The target is the dinitrogenase iron-molybdenum cofactor biosynthesis protein.

Target sequence: MKIAVAMENGNVCEHFGHAPAYVIYTVKEGNIVSKEGLTNPGHTPGFLPKWMSGMGIDVIIAGGMGPRAVELFKEQGVTPIIGAKGPVEEVVQKYCEGSLQTGQSTCNHH

Starting minibinder: SRRIRRLVRRFNRLLRRALRLVRRQGPGNRRAQRYLRLFRDADPGDGYPYGDEDMDEEEVEDMFRVFARLSPEIRRIARRLERLFRRMMRLAQ

Computed backbone of the complex, before any changes:
Amino acid sequence: MKIAVAMENGNVCEHFGHAPAYVIYTVKEGNIVSKEGLTNPGHTPGFLPKWMSGMGIDVIIAGGMGPRAVELFKEQGVTPIIGAKGPVEEVVQKYCEGSLQTGQSTCNHH
Amino acid sequence: SRRIRRLVRRFNRLLRRALRLVRRQGPGNRRAQRYLRLFRDADPGDGYPYGDEDMDEEEVEDMFRVFARLSPEIRRIARRLERLFRRMMRLAQ
């Protein structure tokens, strides 16, 4: 399984398309076996979801992603995970364990 | 991959030029105005000033077709954008 994470300074980036880099973790039997860093080639209309999907990733993790990009990933069989934060390796480990929290706060005015 | 980065940079530079020319044409074409709104907070800096929204390939090619009808100058640029885009999509597969 390959898991891509939008990354800025070692942490999950809040913006999928504007992240300076991505890291792709290869996971086997719930364990990280390798990782590869990628420089973002630049955000252009229609490109990043197709390019990332073409690398054979199964999951894409970011802090945020537009609804159109979410749709494009889903159409290509990639599972988008939004609302993640913190160090990228910790986030990937939690995802593999099934313990990743992805933020779902609602307005708490009572 | 250095090749994709060069293509993306060329495409974005040319797209910024096209967007400036389309804006100068004024609001006469409703579909062109709809596409311009996707870039309305565009900063002409080094990045792509595009929020978390995106477009599929068909929408991108429709945008080029719409722009190409606005003037001969814009059409020339739109044709170059279309060729670069198709090359980028082939490399993305």
């Amino acid at each position: 399984m390959k898991i891509a994470v939008a990354m800025e300074n070692g942490n999950v980036c809040e913006h999928f398309g504007h992240a300076p880099a991505y890291v792709i973790y290869t996971v086997k039997e719930g364990n990280i076996v390798s990782k590869e860093g990628l420089t973002n080639p630049g955000h252009t209309p229609g490109f990043l979801p197709k390019w990332m999907s073409g690398m054979g990733i199964d999951v894409i993790i970011a802090g945020g992603m537009g609804p159109r990009a979410v749709e494009l990933f889903k159409e290509q069989g990639v599972t988008p995970i939004i609302g993640a934060k913190g160090p990228v390796e910790e986030v990937v480990q939690k995802y593999c364990e099934g313990s990743l929290q992805t933020g779902q706060s609602t307005c708490n005015h009572h | 991959s250095r090749r994709i980065r060069r293509l993306v940079r060329r495409f974005n530079r040319l797209l910024r030029r096209a967007l400036r020319l389309v804006r100068r044409q004024g609001p006469g074409n409703r579909r062109a105005q709809r596409y311009l709104r996707l870039f309305r907070d565009a900063d002409p800096g080094d990045g792509y000033p595009y929020g978390d929204e995106d477009m599929d390939e068909e929408e991108v090619e429709d945008m080029f077709r719409v722009f190409a009808r606005l003037s001969p100058e814009i059409r020339r640029i739109a044709r170059r954008l279309e060729r670069l885009f198709r090359r980028m999509m082939r490399l993305a597969q």

All structures and binding effects described here are inferred by computation, not measured.

## Variant 1

What does I4P/E53D/M55Q do to the starting binder, our first reference? The variant is predicted to bind far more weakly, and it cannot be placed reliably on the target. In the reference, I4 rests against target P41, F47 and W51, and M55 against target P45. Proline may disturb the first helix, though the three edits cannot be judged separately.

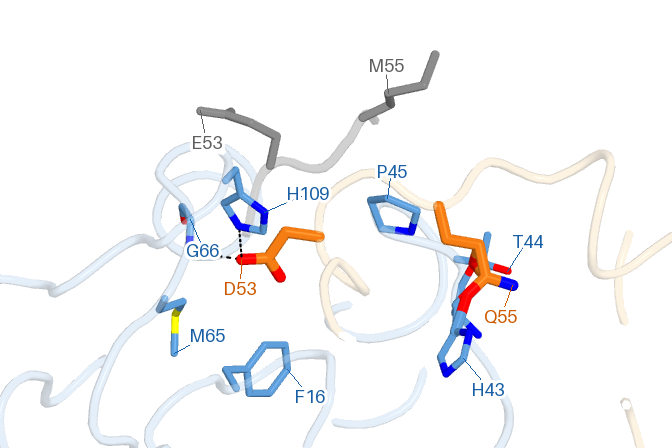
E53D/M55Q near target H43, P45 and G66, with old side chains gray, new ones orange and target residues blue. Each close-up shows one of several predicted models, with close polar atoms joined by dashes; some don't hold up in repeat predictions, and the text doesn't count them.

## Variant 2

How does V8N/D52E/F85W fare? It is expected to be a stronger binder and becomes the reference. N8 gives up contact with target P41 and F47 but hydrogen-bonds to T44. The longer E52 reaches target H15 while keeping its backbone bond to G66, and W85, whose ring can donate a hydrogen bond, bonds to the backbone of target P45. Any of these polar contacts may contribute.

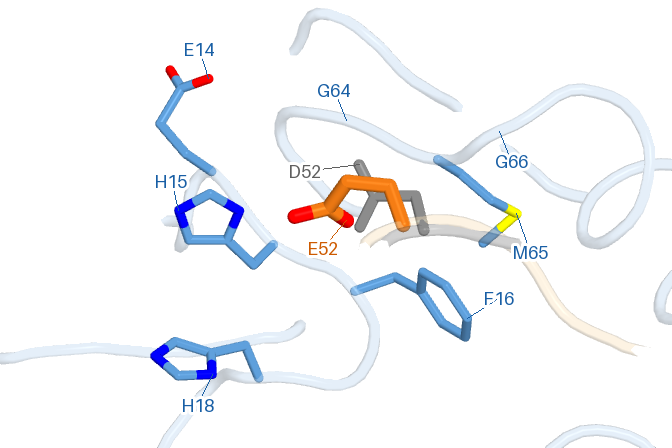
D52E beside target H15, M65 and G66.

## Variant 3

What follows from E52A/E53D/W85F? Binding is predicted to weaken. A52 loses the bonds to target H15 and G66, D53 moves from target R68 and A69 to G17, and F85 cannot hydrogen-bond to target P45. The binder shifts, plausibly because these polar anchors are gone.

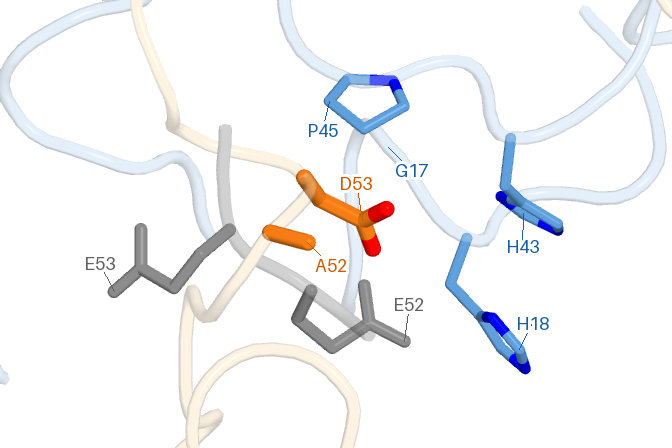
E52A/E53D near target G17, H18, H43 and P45, with the old binder overlaid on the new pose.

## Variant 4

Does Y48Q/E53Q/E59K help or hurt? It is computed to be roughly neutral, so the reference stays. Q48 lets go of target H43, and K59 forfeits the salt bridge to target R68. In a shifted pose, Q53 bonds to the backbone of target T44, F47 and L48, which may offset those losses.

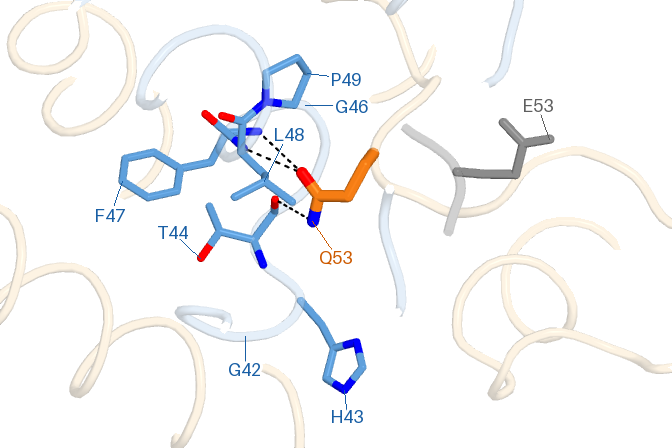
E53Q among target T44, F47, L48 and P49, with the old binder overlaid on the new pose.

## Variant 5

What happens with E52I/E53D/D54L? This is expected to be a weaker binder. The pose changes: I52 leaves target H15 and G66 for P45 and G46, D53 turns to target H43, and L54 touches target R68 and L72 but lacks aspartate's bond to G46. Hydrophobic side chains seem poor substitutes for this loop's hydrogen-bonding acids.

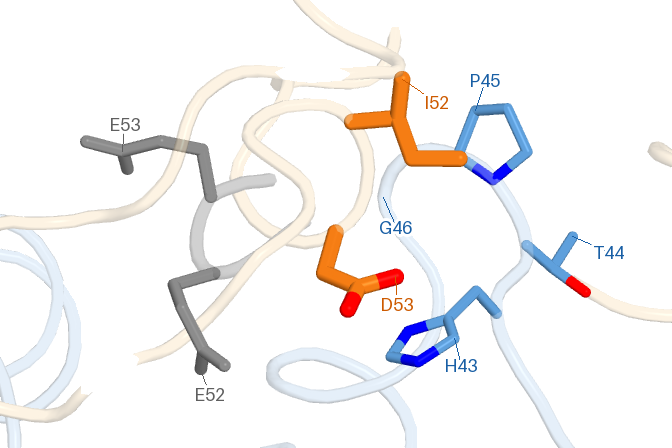
E52I/E53D near target H43, P45 and G46, with the old binder overlaid on the new pose.

## Variant 6

How does Y48E/E53G/D54V compare? It is computed to be strongly unfavorable. E48 loses target H43, and although G53 and V54 bond to target A69 and R68 through their backbones, neither has a polar side chain. Neighboring E52 and M55 also lose backbone bonds to target G66 and G46, suggesting that the whole loop loosens.

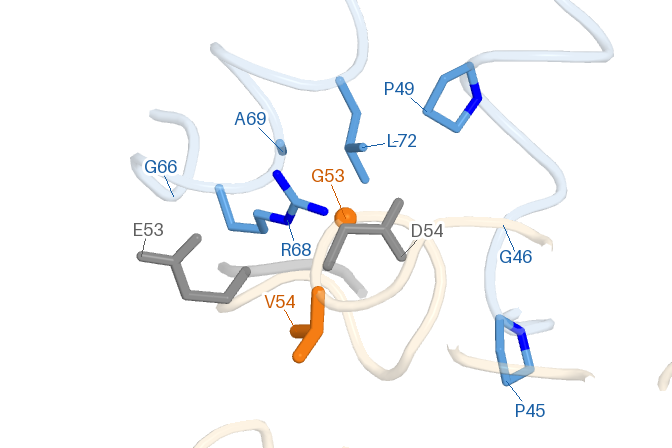
E53G/D54V beside target G46, R68, A69 and L72.

## Variant 7

What about E53G/D54E/M88L? Predicted binding is about the same, and the edits are not kept. G53 makes little contact, but E54 preserves the bond to target G46 and adds one to H43. L88 covers target T44 and F47 as methionine does. Glycine at 53 thus appears tolerable, at least with glutamate next door.

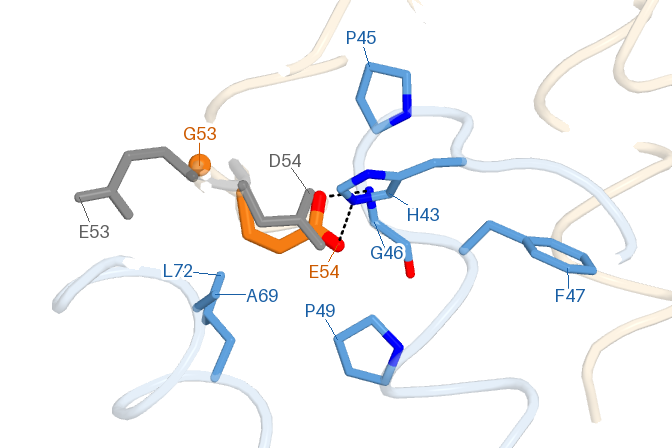
E53G/D54E among target H43, G46, P49 and L72.

## Variant 8

Where does N12M/Y48E/E53D lead? The variant is predicted to bind more tightly and takes over as the reference. M12 and E48 both give up hydrogen bonds to target H43, which now bonds to the backbone of binder D53. That shorter acid still holds the backbone of target R68 and A69. Meanwhile, binder E52 trades its bond to target H15 for bonds to H18 and the backbone of F16 and G17. A better-seated loop may explain the gain, but no single edit can claim it.

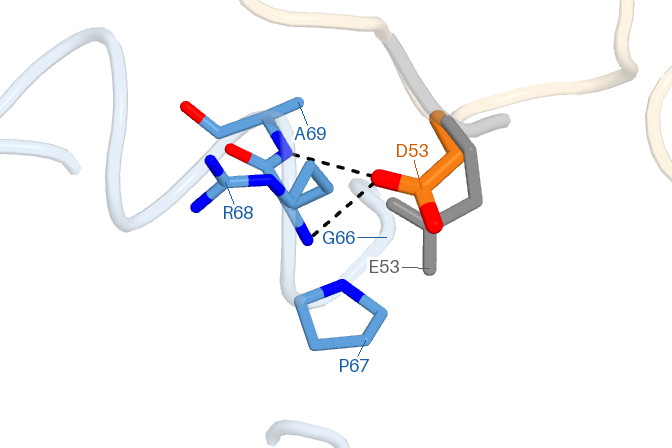
E53D against target G66, P67, R68 and A69.

## Variant 9

What is the effect of P49I/E52I/E59D? A much weaker binder is expected. Position 49 has no lasting contact either way, and D59 keeps the salt bridge to target R68. The likelier cause is I52, which abandons glutamate's hydrogen bonds and settles against target H43 and P45 as the binder moves.

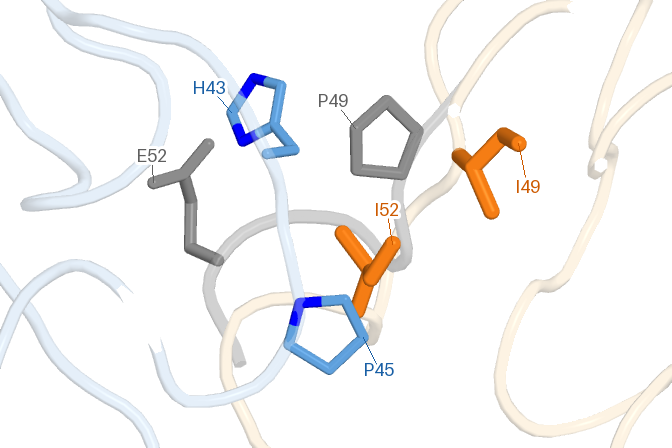
P49I/E52I near target H43 and P45, with the old binder overlaid on the new pose.

## Variant 10

How does P49Q/Y50N/E52I turn out? It is predicted to bind far more weakly. Q49 remains unengaged, and N50 exchanges tyrosine's contacts with target H43 and P45 for H18. I52 again leaves the glutamate site, and binder D53 loses bonds to target H43 and R68. The recurring shift suggests that an acid at 52 helps position the loop.

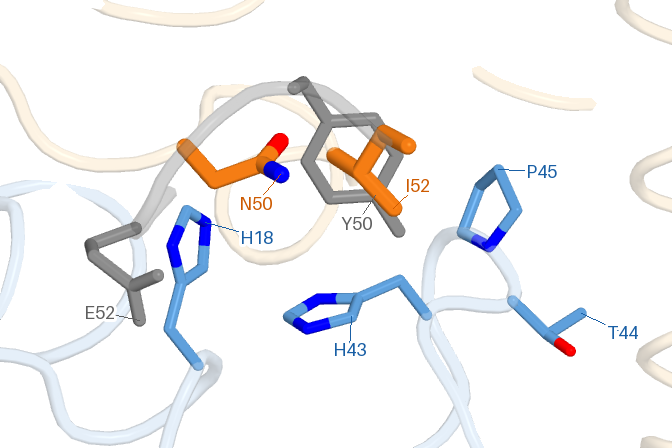
Y50N/E52I near target H18, H43 and P45, with the old binder overlaid on the new pose.

## Variant 11

What comes of M55L/W85Y/A92S? The combination is computed to be highly unfavorable. The edited residues' contacts do not explain this: L55 still touches target P45, Y85 still bonds to its backbone, and S92 stays against target F47, K50 and W51. Elsewhere, binder Y50 and D53 lose contacts with target H43, and binder E52 with target H18, so the cost may be indirect.

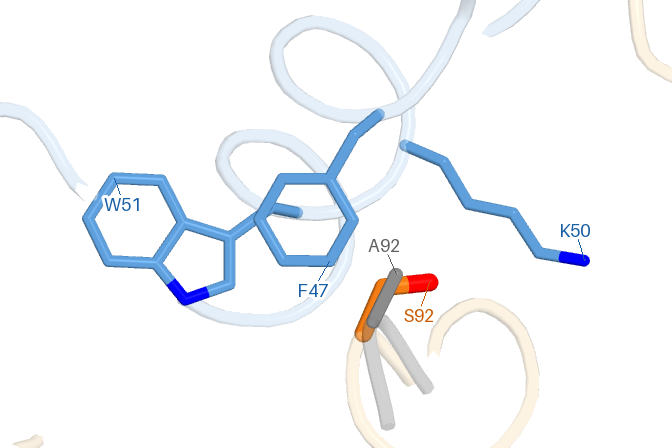
A92S against target F47, K50 and W51.

## Variant 12

Does E52M/D56E/M88R change the picture? Predicted binding is far weaker, with no dependable pose. M52 removes the carboxylate that engages target F16, G17 and H18, and R88 brings charge to a position facing target T44 and F47. Both look more disruptive than lengthening the acid paired with target R68, though neither is tested alone.

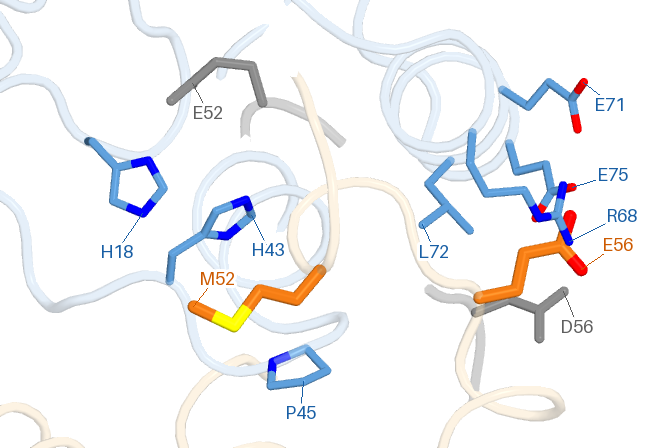
E52M/D56E near target H18, H43 and R68, with the variant overlaid on the earlier pose.

## Variant 13

What should we expect from D53F/E57Y/E59Y? The variant is predicted to bind much more weakly, and its placement is uncertain. In the reference, D53 bonds to the backbone of target R68 and A69, while binder E57 and E59 form salt bridges with target K50 and R68. Aromatic rings add bulk and remove negative charge, which probably suits this basic surface poorly.

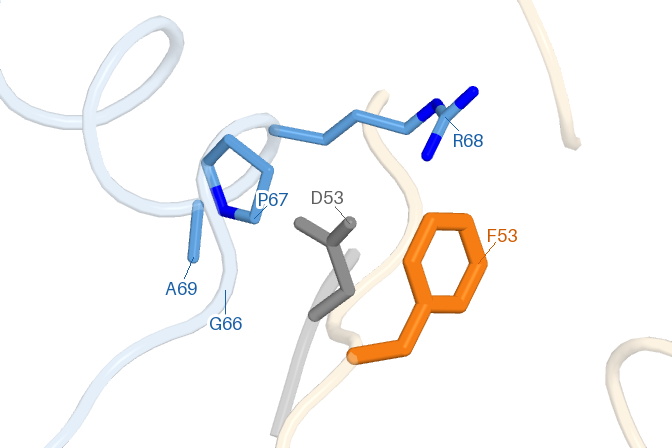
D53F beside target G66, P67, R68 and A69.

## Variant 14

Is P49Q/E57Q/Q93D a gain or a loss? It is computed to be unfavorable. Q49 only grazes target H18, and the salt bridge to target K50 passes from binder position 57 to D93. A bridge from the chain's end may be a poorer replacement, and binder D53 and D54 also lose contacts with target H43.

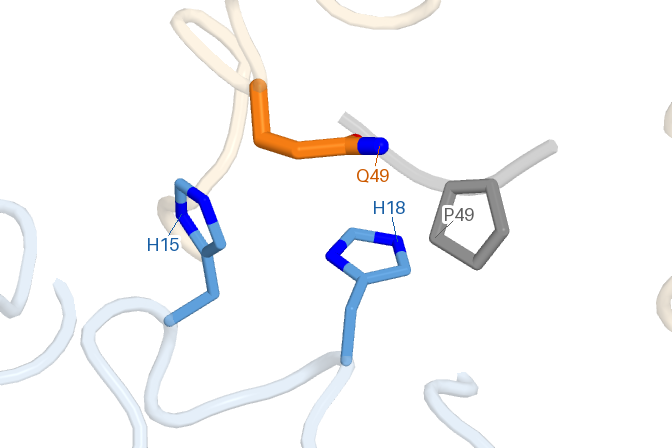
P49Q near target H15 and H18, with the old binder overlaid on the new pose.

## Variant 15

How does the binder respond to F11P/E57R/A92G? It is expected to be a far weaker binder. P11 loses phenylalanine's packing against target T44 and P45, and G92 scarcely reaches target F47, K50 and W51. R57 cannot pair with the like-charged target K50. Proline and glycine also tend to destabilize helices, which may contribute to the altered pose.

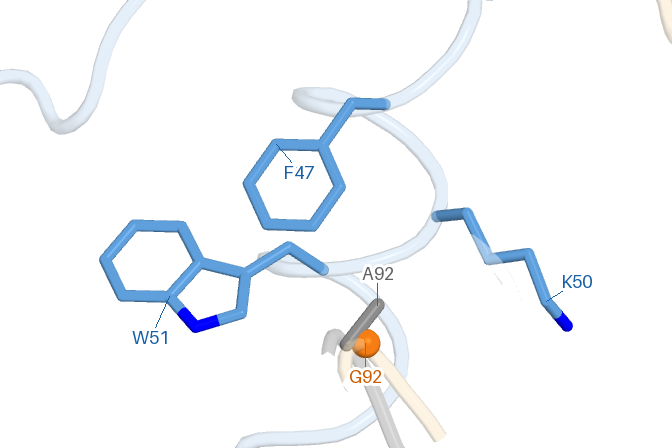
A92G beside target F47, K50 and W51.

## Variant 16

What does R40Q/D53E/A92S bring? Computed binding is essentially unchanged, and the reference stands. Position 40 has no stable target contact, E53 reproduces aspartate's interactions, and S92 sits against target F47, K50 and W51 as alanine does. Serine's tolerance here points toward M55L, W85Y or the combination as the trouble in variant 11.

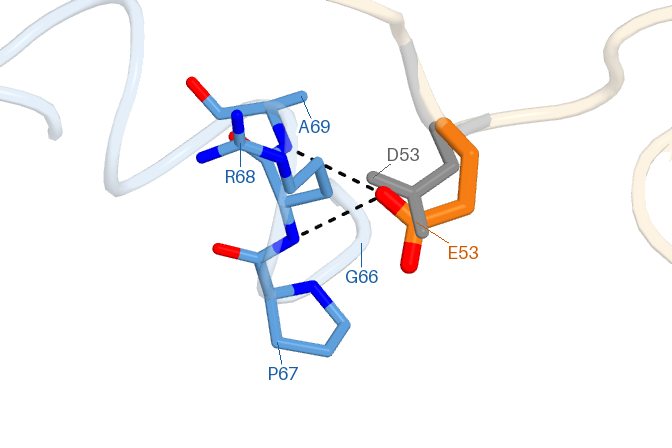
D53E against target G66, P67, R68 and A69.

## Variant 17

Where does E52D/A78V/W85Y land? It is predicted to bind more weakly. The shorter D52 retains target H15, F16 and G66 but no longer bonds to G17 or H18. V78 makes no lasting contact, and Y85 keeps the bond to target P45. Tyrosine at 85 also appears in variant 11, making it a suspect, though an unproven one.

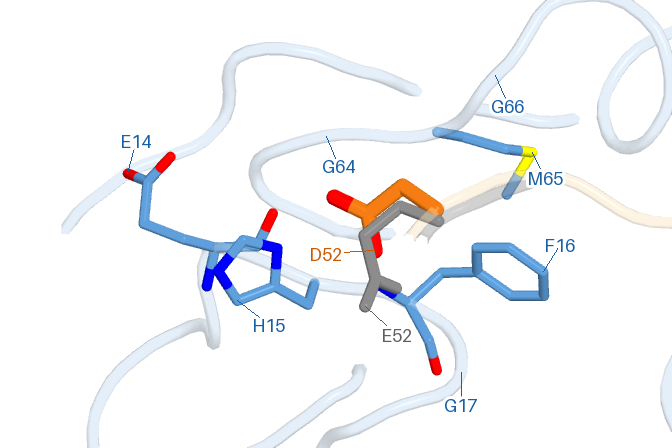
E52D among target H15, F16, G17 and G66.

## Variant 18

And how does E52D/D53E/A92S fare? It is expected to bind about as well as the reference, which is retained. D52 bonds to target H15 and G66, E53 and S92 preserve their positions' contacts, and binder G51 gains a backbone bond to target G17. Aspartate can therefore serve at 52, so shortening that acid seems insufficient to explain variant 17.

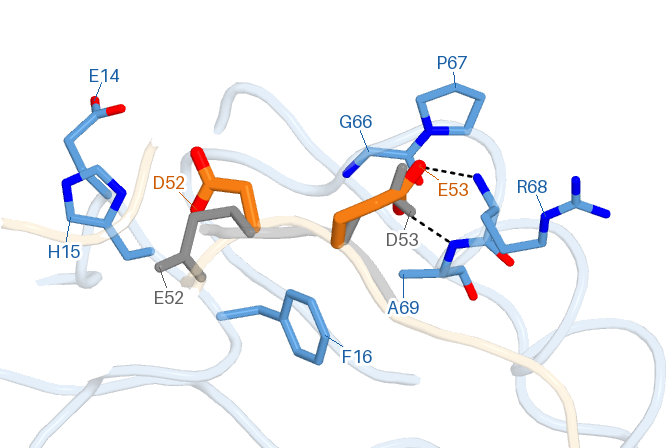
E52D/D53E near target H15, F16, G66 and R68.

## The design and its lessons

The best design is variant 8, which carries V8N/N12M/Y48E/D52E/E53D/F85W and is predicted to bind far more tightly than the start.

Final sequence: SRRIRRLNRRFMRLLRRALRLVRRQGPGNRRAQRYLRLFRDADPGDGEPYGEDDMDEEEVEDMFRVFARLSPEIRRIARRLERLWRRMMRLAQ

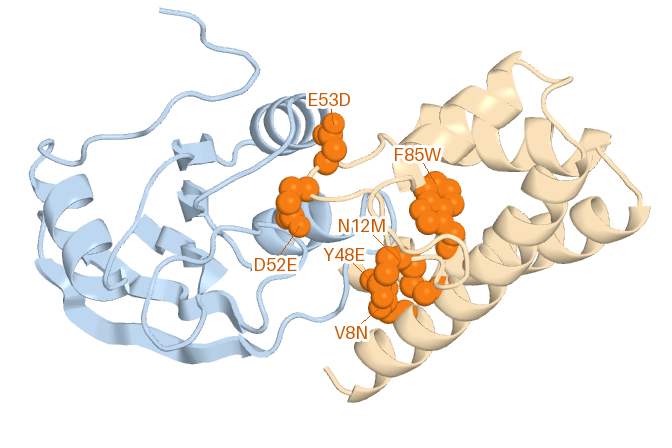
The final complex, with the target pale blue, the binder pale orange and side chains that differ from the start as orange spheres.

The predictions favor an acidic binder loop that hydrogen-bonds to the target's backbone. Position 52 suits glutamate, or in some settings aspartate, beside target H15 to H18. Either acid at 53 engages target R68 and A69, although glycine and glutamine are tolerated in some combinations, and an acid at 54 holds target G46. Binder D56 and E59 pair with target R68, and binder E57 with target K50, though the bridge from 59 appears dispensable.

Around target P41 to W51, the predictions favor hydrophobic packing from binder I4, F11, Y50, M55, M88 and M89, with alanine or serine at 92. Binder N8 and W85 add hydrogen bonds to target T44 and P45.

The changes to avoid are hydrophobic residues at 52 or 54, aromatics replacing several acids, loss of the acid at 57, replacement of W85, arginine at 88, and proline or glycine at helical contact positions. Each is tested only alongside other edits, so these cautions are inferences from predicted binding.